The target is a helix-turn-helix protein from Taibaiella chishuiensis.

Target sequence: MDITYIREKIKLLRRTKGITQKEMGSRLYMDERSYAKIERGEKKSIDILLLTSIADKLNVDLETLLGKENTAAATQAANTTTTTTGNTDIHSLIEAHQALREEIQQLKDEIKTMISSHQEALRILRHSE

Starting binder sequence: SELEKAKRKYKKVFGDNVDVYYRNGALVVKADIDGVDVYLIEKPDGVEIRFVDKDGNNDVEKTRRAAYKFVELPRKFLEFILKEELKNQ

Predicted structure:
């Protein structure tokens, strides 16, 4: 994966759409400094779910951020034995993270209900005979 | 304030190593679990959960472990609250 290409593509698309780094951070529910580090390339690689979120907020496909070269490399890696690094099988990586996201989404209402219901549970226990 | 109440609640659920703030009309809870930033984003129309490997290693198993720890913490919080209310009797 050519991370420099991806960072420059993100910057270009953001600027073309007239979006500041502050506004992009806001769309991603991140502070501006945390977002700016993504564009500056202070990381050796970028989390694939984060890239998907960035593409969504820029209203482009993930393939647009990756470019044909990075997409072709990702597809080739998915069709061969994966390495131990975790970023050579990008399509399998995306699918695995999407499956995990769906797994957690099924639990989100339970999490919200448990956090919100603690006061009602305490009322029931106080009046239990 | 409502934000301070939310900070106390979520610090009890996810520990003191959590950041709670408002952004873009949502309450955001950001927890660092084993090097994964887990974002719980409470929007008016729903809840979103996002995972970011802080090192960008794209390690699915690391992210999965962090996600399951994140899911288990609300259960522990409910148990804690029930015990605390009984002690205040």
């Amino acid at each position: 994966m050519d991370i420099t290409y991806i960072r420059e593509k993100i910057k270009l698309l953001r600027r073309t759409k007239g979006i500041t780094q502050k506004e992009m951070g806001s769309r991603l529910y991140m502070d501006e400094r945390s977002y700016a580090k993504i564009e500056r390339g202070e990381k050796k690689s970028i989390d694939i779910l984060l890239l998907t979120s960035i593409a969504d907020k820029l209203n482009v496909d993930l393939e647009t951020l990756l470019g044909k070269e990075n997409t072709a490399a990702a597809t080739q890696a998915a069709n061969t034995t994966t390495t131990t690094t975790g970023n050579t099988d990008i399509h399998s990586l995306i699918e695995a993270h999407q499956a995990l996201r769906e797994e957690i989404q099924q639990l989100k209402d339970e999490i919200k209900t448990m956090i919100s219901s603690h006061q009602e549970a305490l009322r029931i226990l106080r009046h239990s005979e | 304030s409502e934000l301070e109440k939310a900070k106390r609640k979520y610090k009890k659920v996810f520990g003191d190593n959590v950041d709670v703030y408002y952004r873009n009309g949502a309450l955001v809870v950001k927890a660092d679990i084993d090097g994964v930033d887990v974002y719980l984003i409470e929007k008016p129309d729903g809840v979103e959960i996002r995972f970011v490997d802080k090192d960008g290693n794209n390690d699915v198993e690391k992210t999965r472990r962090a996600a399951y720890k994140f899911v288990e913490l609300p259960r522990k919080f409910l148990e804690f609250i029930l015990k605390e209310e009984l002690k205040n009797q």

All structures and all changes in binding described here are computed predictions, not measurements.

The first mutant carries I81D and is superior by the score to the starting design. In the binder's second helix, I81 rests against L122 of the target, whereas aspartate meets target H118 and forms a hydrogen bond with it. A salt bridge also appears between binder E85 and target R126, and these polar pairings plausibly outweigh the packing that is lost. The mutant becomes the template, the best design so far and the one to which further edits are applied.

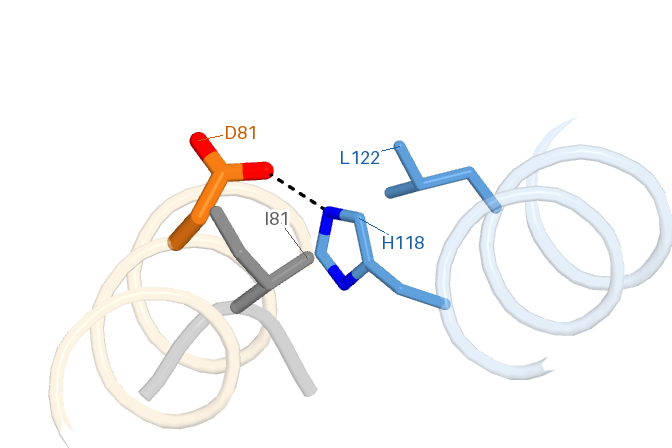
I81D beside target H118 and L122, with the old side chain in gray, the new one in orange and the target's residues in blue. Here and below, any dashes link polar atoms that lie close in one sampled model; the discussion ignores those that don't recur across predictions.

V71L, in the same helix, is strongly disfavored by the calculation. Leucine touches target L107 and I111 just as valine does, but other contacts disappear, including that of binder P74 with target M114. The longer side chain may hold the helices slightly apart, so that keeping the hydrophobic character is not enough. The template keeps V71.

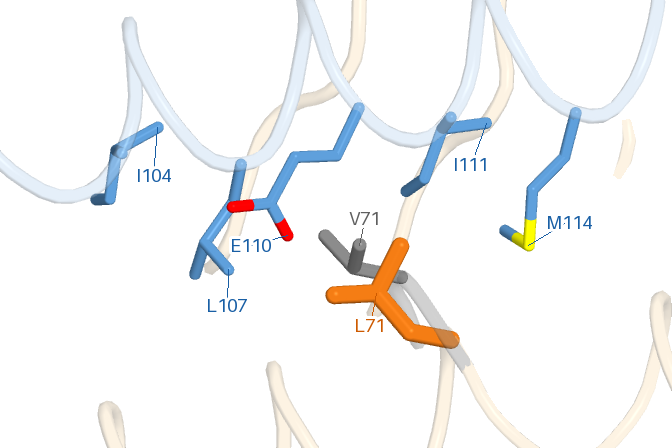
V71L among target I104, L107, E110, I111 and M114.

R23W, in the first strand, gives a mutant far inferior by the score. The template's arginine lies against target S26 and Y29. With tryptophan, the binder cannot be placed reliably, so there are no new contacts to compare. A broad, rigid ring may fit poorly where a flexible chain lay, and the edit is dropped.

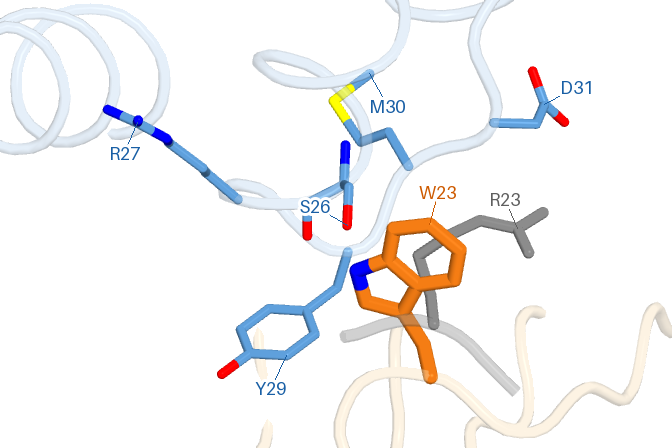
R23W laid onto the template's pose, with target S26, R27, Y29, M30 and D31.

The fourth-strand edit F51A is favored by the calculation. Phenylalanine presses against target R101 and I104, while alanine only grazes target D47, L49 and I104. Nearby, binder I49 gains a backbone hydrogen bond to target Q105 and contact with target L107, although binder V47 loses its backbone bond to target K108. Removing the ring may let the strand settle into a better position. F51A joins I81D in the template.

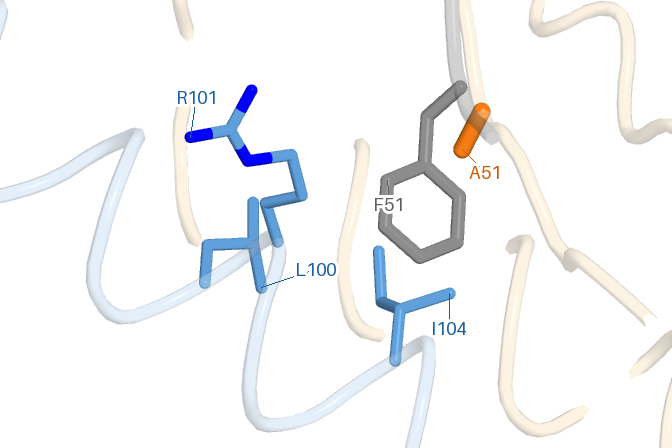
F51A next to target L100, R101 and I104.

With L82Q, toward the end of the second helix, the mutant is far inferior by the score. Leucine covers target A121, and the glutamine version has no dependable bound structure. Alanine's methyl group offers an amide no hydrogen bond partner, which suggests that this spot suits a nonpolar side chain. L82 stays.

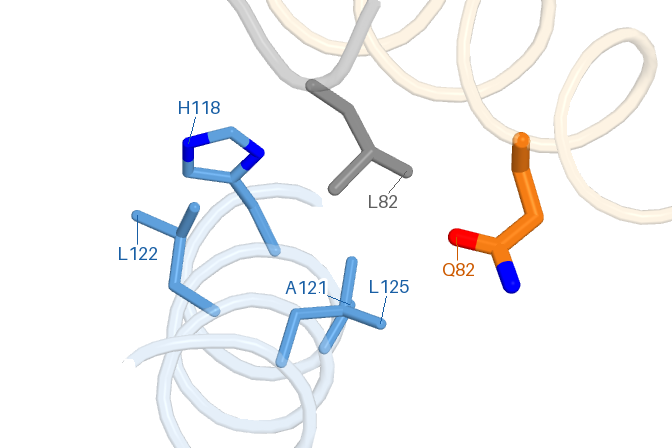
L82Q overlaid on the template's pose, near target H118, A121, L122 and L125.

The combination R23D + L40R + R64Q is heavily disfavored by the calculation. In the template, R23 touches target S26, Y29 and D31, L40 in the third strand touches target I111, and R64 in the second helix forms a salt bridge with target E103. The mutant's placement is uncertain. An acid near an acid, a charge against a hydrophobic residue and a missing ion pair could each contribute, but their effects cannot be separated. None of the edits is kept.

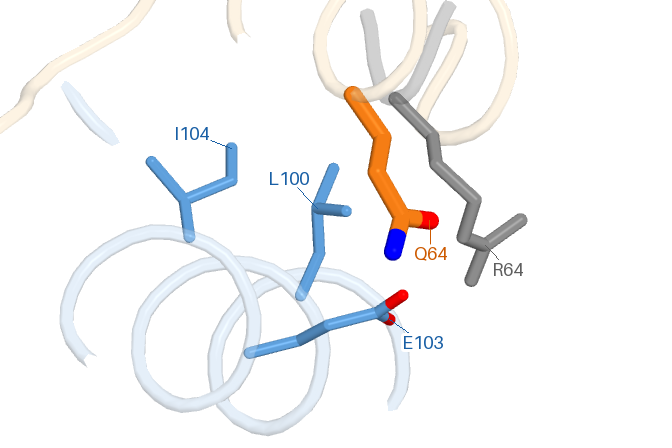
R64Q laid onto the template's pose, with target L100, E103 and I104.

R64Y on its own is far inferior by the score, and no trustworthy complex emerges. Arginine does double duty here, laying its chain along target L100 and E103 while pairing its charge with the glutamate. Tyrosine can supply nonpolar surface but no positive charge, a lack it shares with the glutamine of the preceding mutant and a likely reason for the result. The template is unchanged.

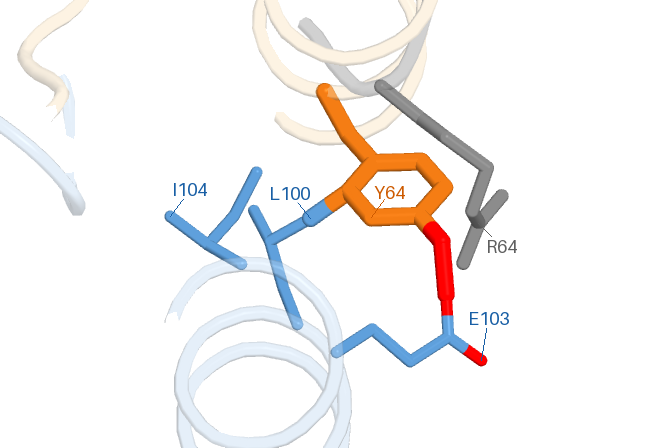
R64Y facing target L100, E103 and I104.

Near the start of the second helix, V60Q is strongly disfavored by the calculation. Valine sits against target H97 and L100, while the mutant finds no convincing position on the target. A compact hydrophobic side chain probably suits this patch better than a longer polar one, which would have to shed water to fit there. V60 is retained.

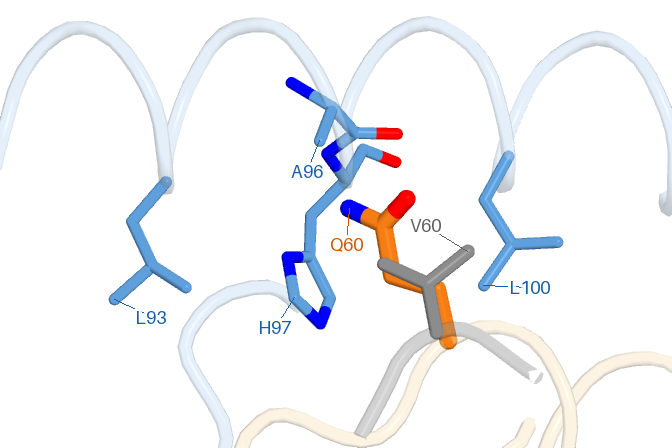
V60Q superimposed on the template's pose, with target L93, A96, H97 and L100.

K30E + A67T + V71I yields a mutant far inferior by the score. K30, in the second strand, only brushes target S34. In the second helix, A67 meets target I104, and V71 meets target L107, E110 and I111. The mutant's contacts cannot be read with confidence. Both helix edits add bulk, so crowding would agree with the result for V71L, but the charge reversal cannot be excluded. All three are set aside.

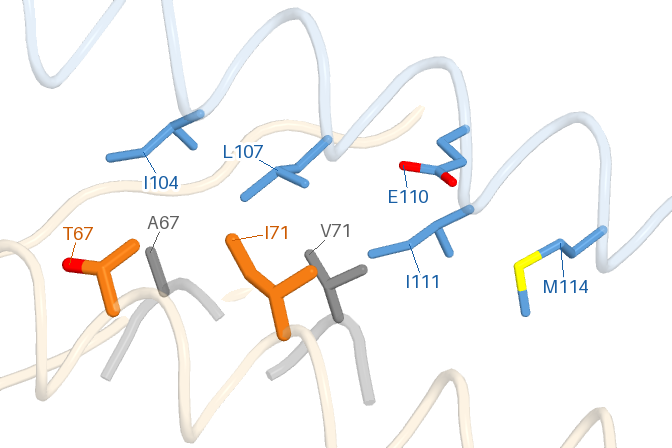
V71I and A67T opposite target I104, L107, E110, I111 and M114.

Farther along that helix, L78M is inferior by the score. Methionine reaches the same target residues as leucine, namely M114, I115 and H118. Binder L82 gains contact with target H118 and L122, while binder P74 loses target M114. These exchanges do not clearly explain the decline, though the more flexible methionine may be costlier to hold in place. The template keeps leucine.

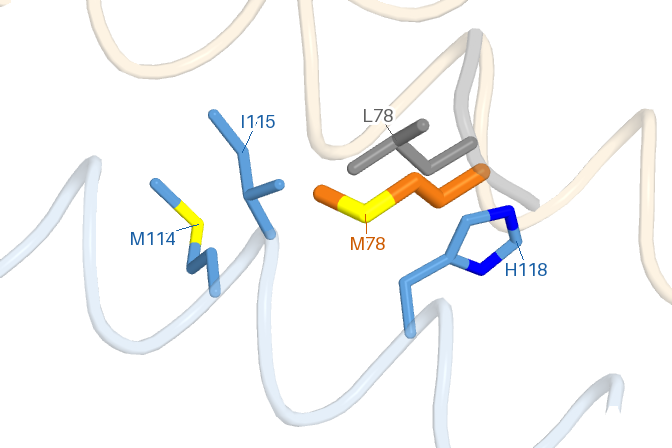
L78M against target M114, I115 and H118.

The mutant R23Y + L40F + G56N is strongly disfavored by the calculation. Y23 keeps target S26 and Y29 but trades D31 for M30, and F40 still touches target I111. In a binder loop, N56 adds hydrogen bonds to the backbone of target S45 and D47. However, binder D55 loses its salt bridge with target K43, and binder D53 comes close to the like charge of target D47. That repulsion or either new ring could be responsible, and an aromatic residue at position 23 has already fared badly alone. The edits are not carried forward.

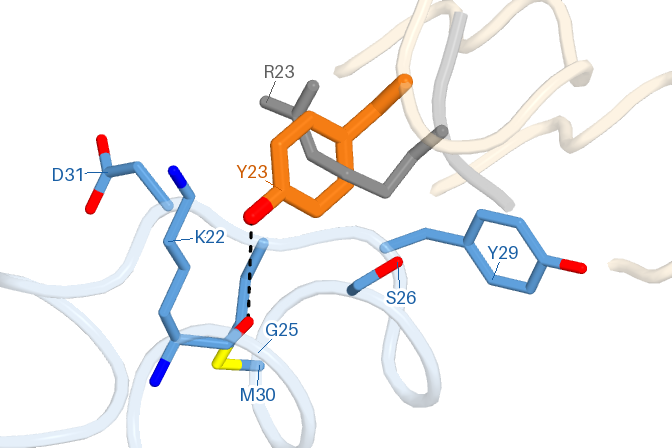
R23Y with target K22, G25, S26, Y29, M30 and D31.

K12Q + A67Y + R75V is far inferior to the template by the score. In the first helix, Q12 loses lysine's faint contact with target H118. Y67 reaches target L100 as well as I104, and V75 touches target I111 in place of arginine's salt bridge to E110 and contact with M114. The whole binder shifts, and its V13 and F14 leave target I115 and I111. A tyrosine wedged into an alanine's space could cause such a shift, although this mutant does not isolate it. The template stands.

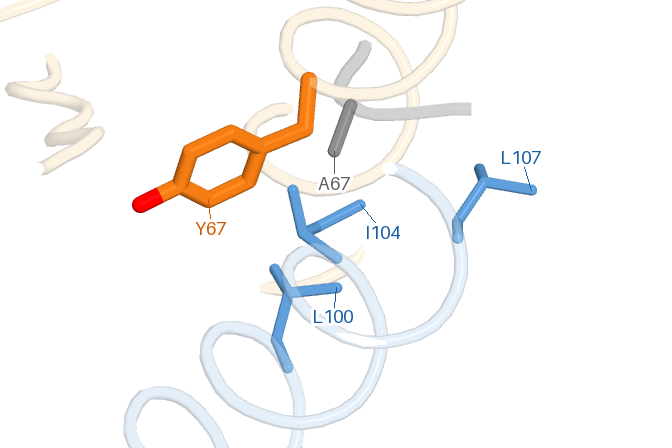
A67Y beside target L100, I104 and L107.

R64N is sharply disfavored by the calculation and leaves the bound arrangement unresolved. Asparagine is neutral, so it cannot reproduce the salt bridge to target E103, and it is probably too short to cover target L100 as arginine does. Together with the glutamine and tyrosine mutants, this points to a need for both reach and positive charge. R64 remains.

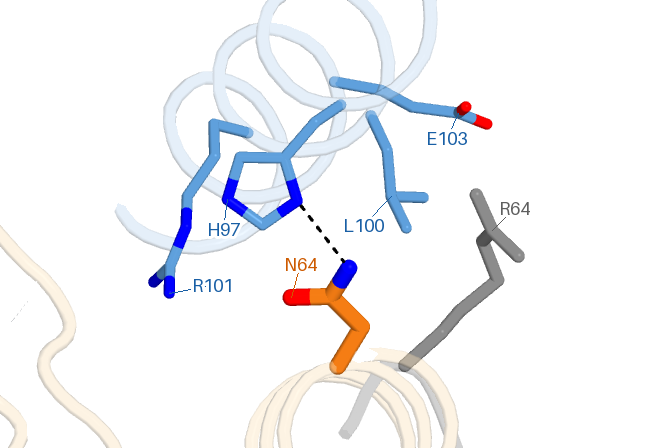
R64N near target H97, L100, R101 and E103.

In the third strand, I41S makes the mutant far inferior by the score. Isoleucine is one of the binder side chains gathered around target Y29, and with serine no reliable complex is predicted. The small hydroxyl side chain would leave the ring less covered and might also destabilize the binder's own sheet, where branched residues are generally at home. The edit is discarded.

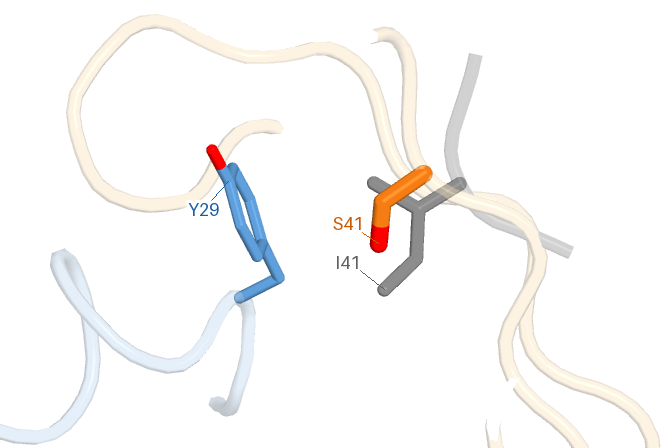
I41S laid onto the template's pose, beside target Y29.

The mutant E48Q + V52S + G56Y is favored by the calculation. Position 48, in the fourth strand, makes only glancing contact before and after. On the same strand, S52 exchanges valine's packing against target D47 and L50 for a hydrogen bond to D47. In the loop, Y56 preserves glycine's backbone hydrogen bond to target S45 and spreads over target K43, S45, I46, D47 and L50. A polar partner for the aspartate and broader cover of the target loop may outweigh the lost salt bridge from binder D55 to target K43, but no single edit can take the credit. All three enter the template.

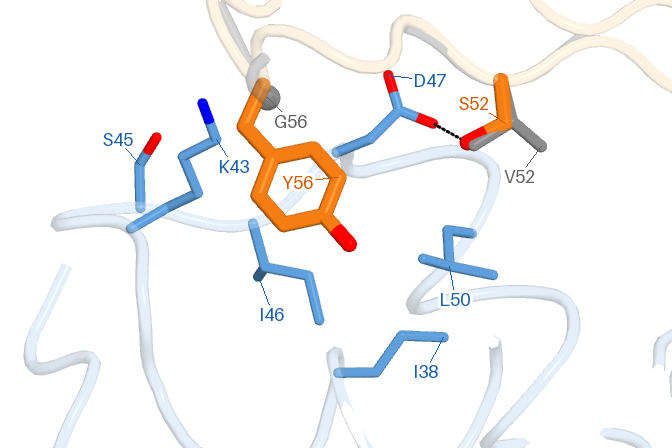
G56Y and V52S with target I38, K43, S45, I46, D47 and L50.

L86R, near the binder's C terminus, is about level with the template by the score. Arginine lies against target L125 as leucine does, presumably using the nonpolar part of its chain while its charge stays in water. Binder E72 also comes near the like charge of target E110, with no evident net effect. The template keeps L86.

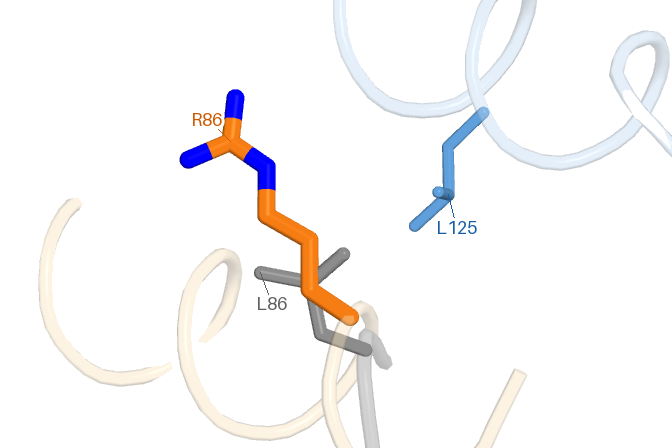
L86R alongside target L125.

The fourth-strand edit I49N is heavily disfavored by the calculation. Isoleucine nestles among target I104, L107 and K108 while its backbone bonds to target Q105. The mutant has no well-defined place on the target. Asparagine could in principle make the same backbone bond, so the likelier cause is a polar side chain in a largely hydrophobic site. I49 is kept.

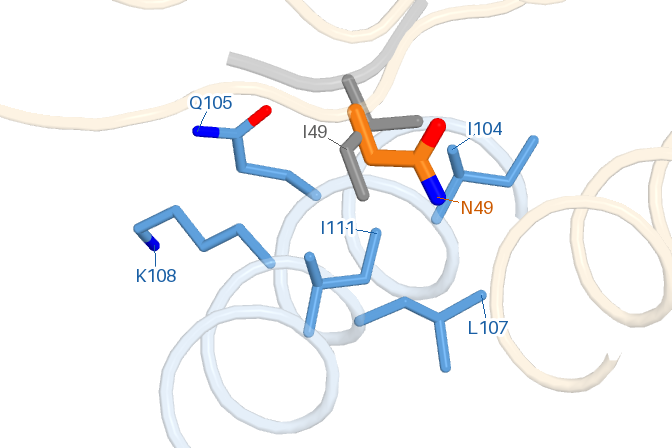
I49N overlaid on the template's pose, with target I104, Q105, L107, K108 and I111.

The best design overall carries E48Q + F51A + V52S + G56Y + I81D. It is far superior to the starting design by the score, and its interface is predicted with confidence.

Final binder sequence: SELEKAKRKYKKVFGDNVDVYYRNGALVVKADIDGVDVYLIEKPDGVQIRASDKDYNNDVEKTRRAAYKFVELPRKFLEFDLKEELKNQ

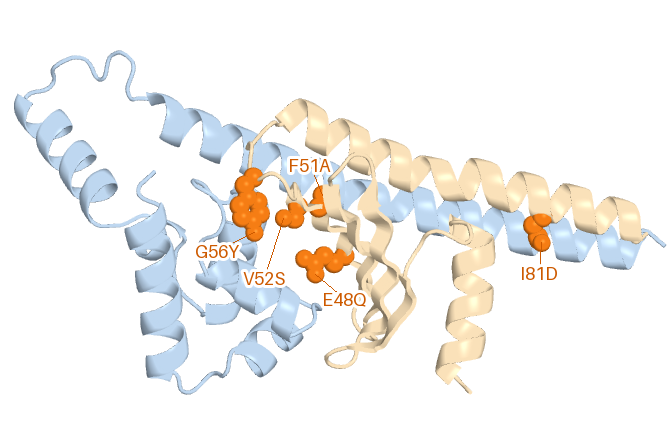
The whole final complex, with the target in pale blue, the binder in pale orange and the side chains that differ from the start as orange spheres.

The predictions favor a binder that lays closely fitting hydrophobic side chains along the target helix from H97 to L125. Binder I49, V60, A67, V71, L78 and L82 carry much of this surface. Size appears to matter as well as polarity: valine is preferred at 71, leucine at 78 and alanine over phenylalanine at 51. Position 67 probably needs to stay small, although it changes only alongside other edits. Beside this stripe, the favored polar residues have specific partners, with binder R64 meeting target E103, D81 meeting target H118, and E85 meeting target R126. Binder position 86 accepts either leucine or arginine.

Away from that helix, the predictions favor surrounding target Y29 with a hydrophobic I41 and a long, flexible R23 from the binder. At the target loop from K43 to D47, they favor backbone hydrogen bonds together with a small hydrogen bond donor at binder position 52 and an aromatic ring at 56, a pair supported only as part of a combined mutant. The changes to avoid are polar residues at binder positions 41, 49, 60 and 82, extra bulk where the helices meet closely, aromatic rings at 23, and loss of the positive charge at 64.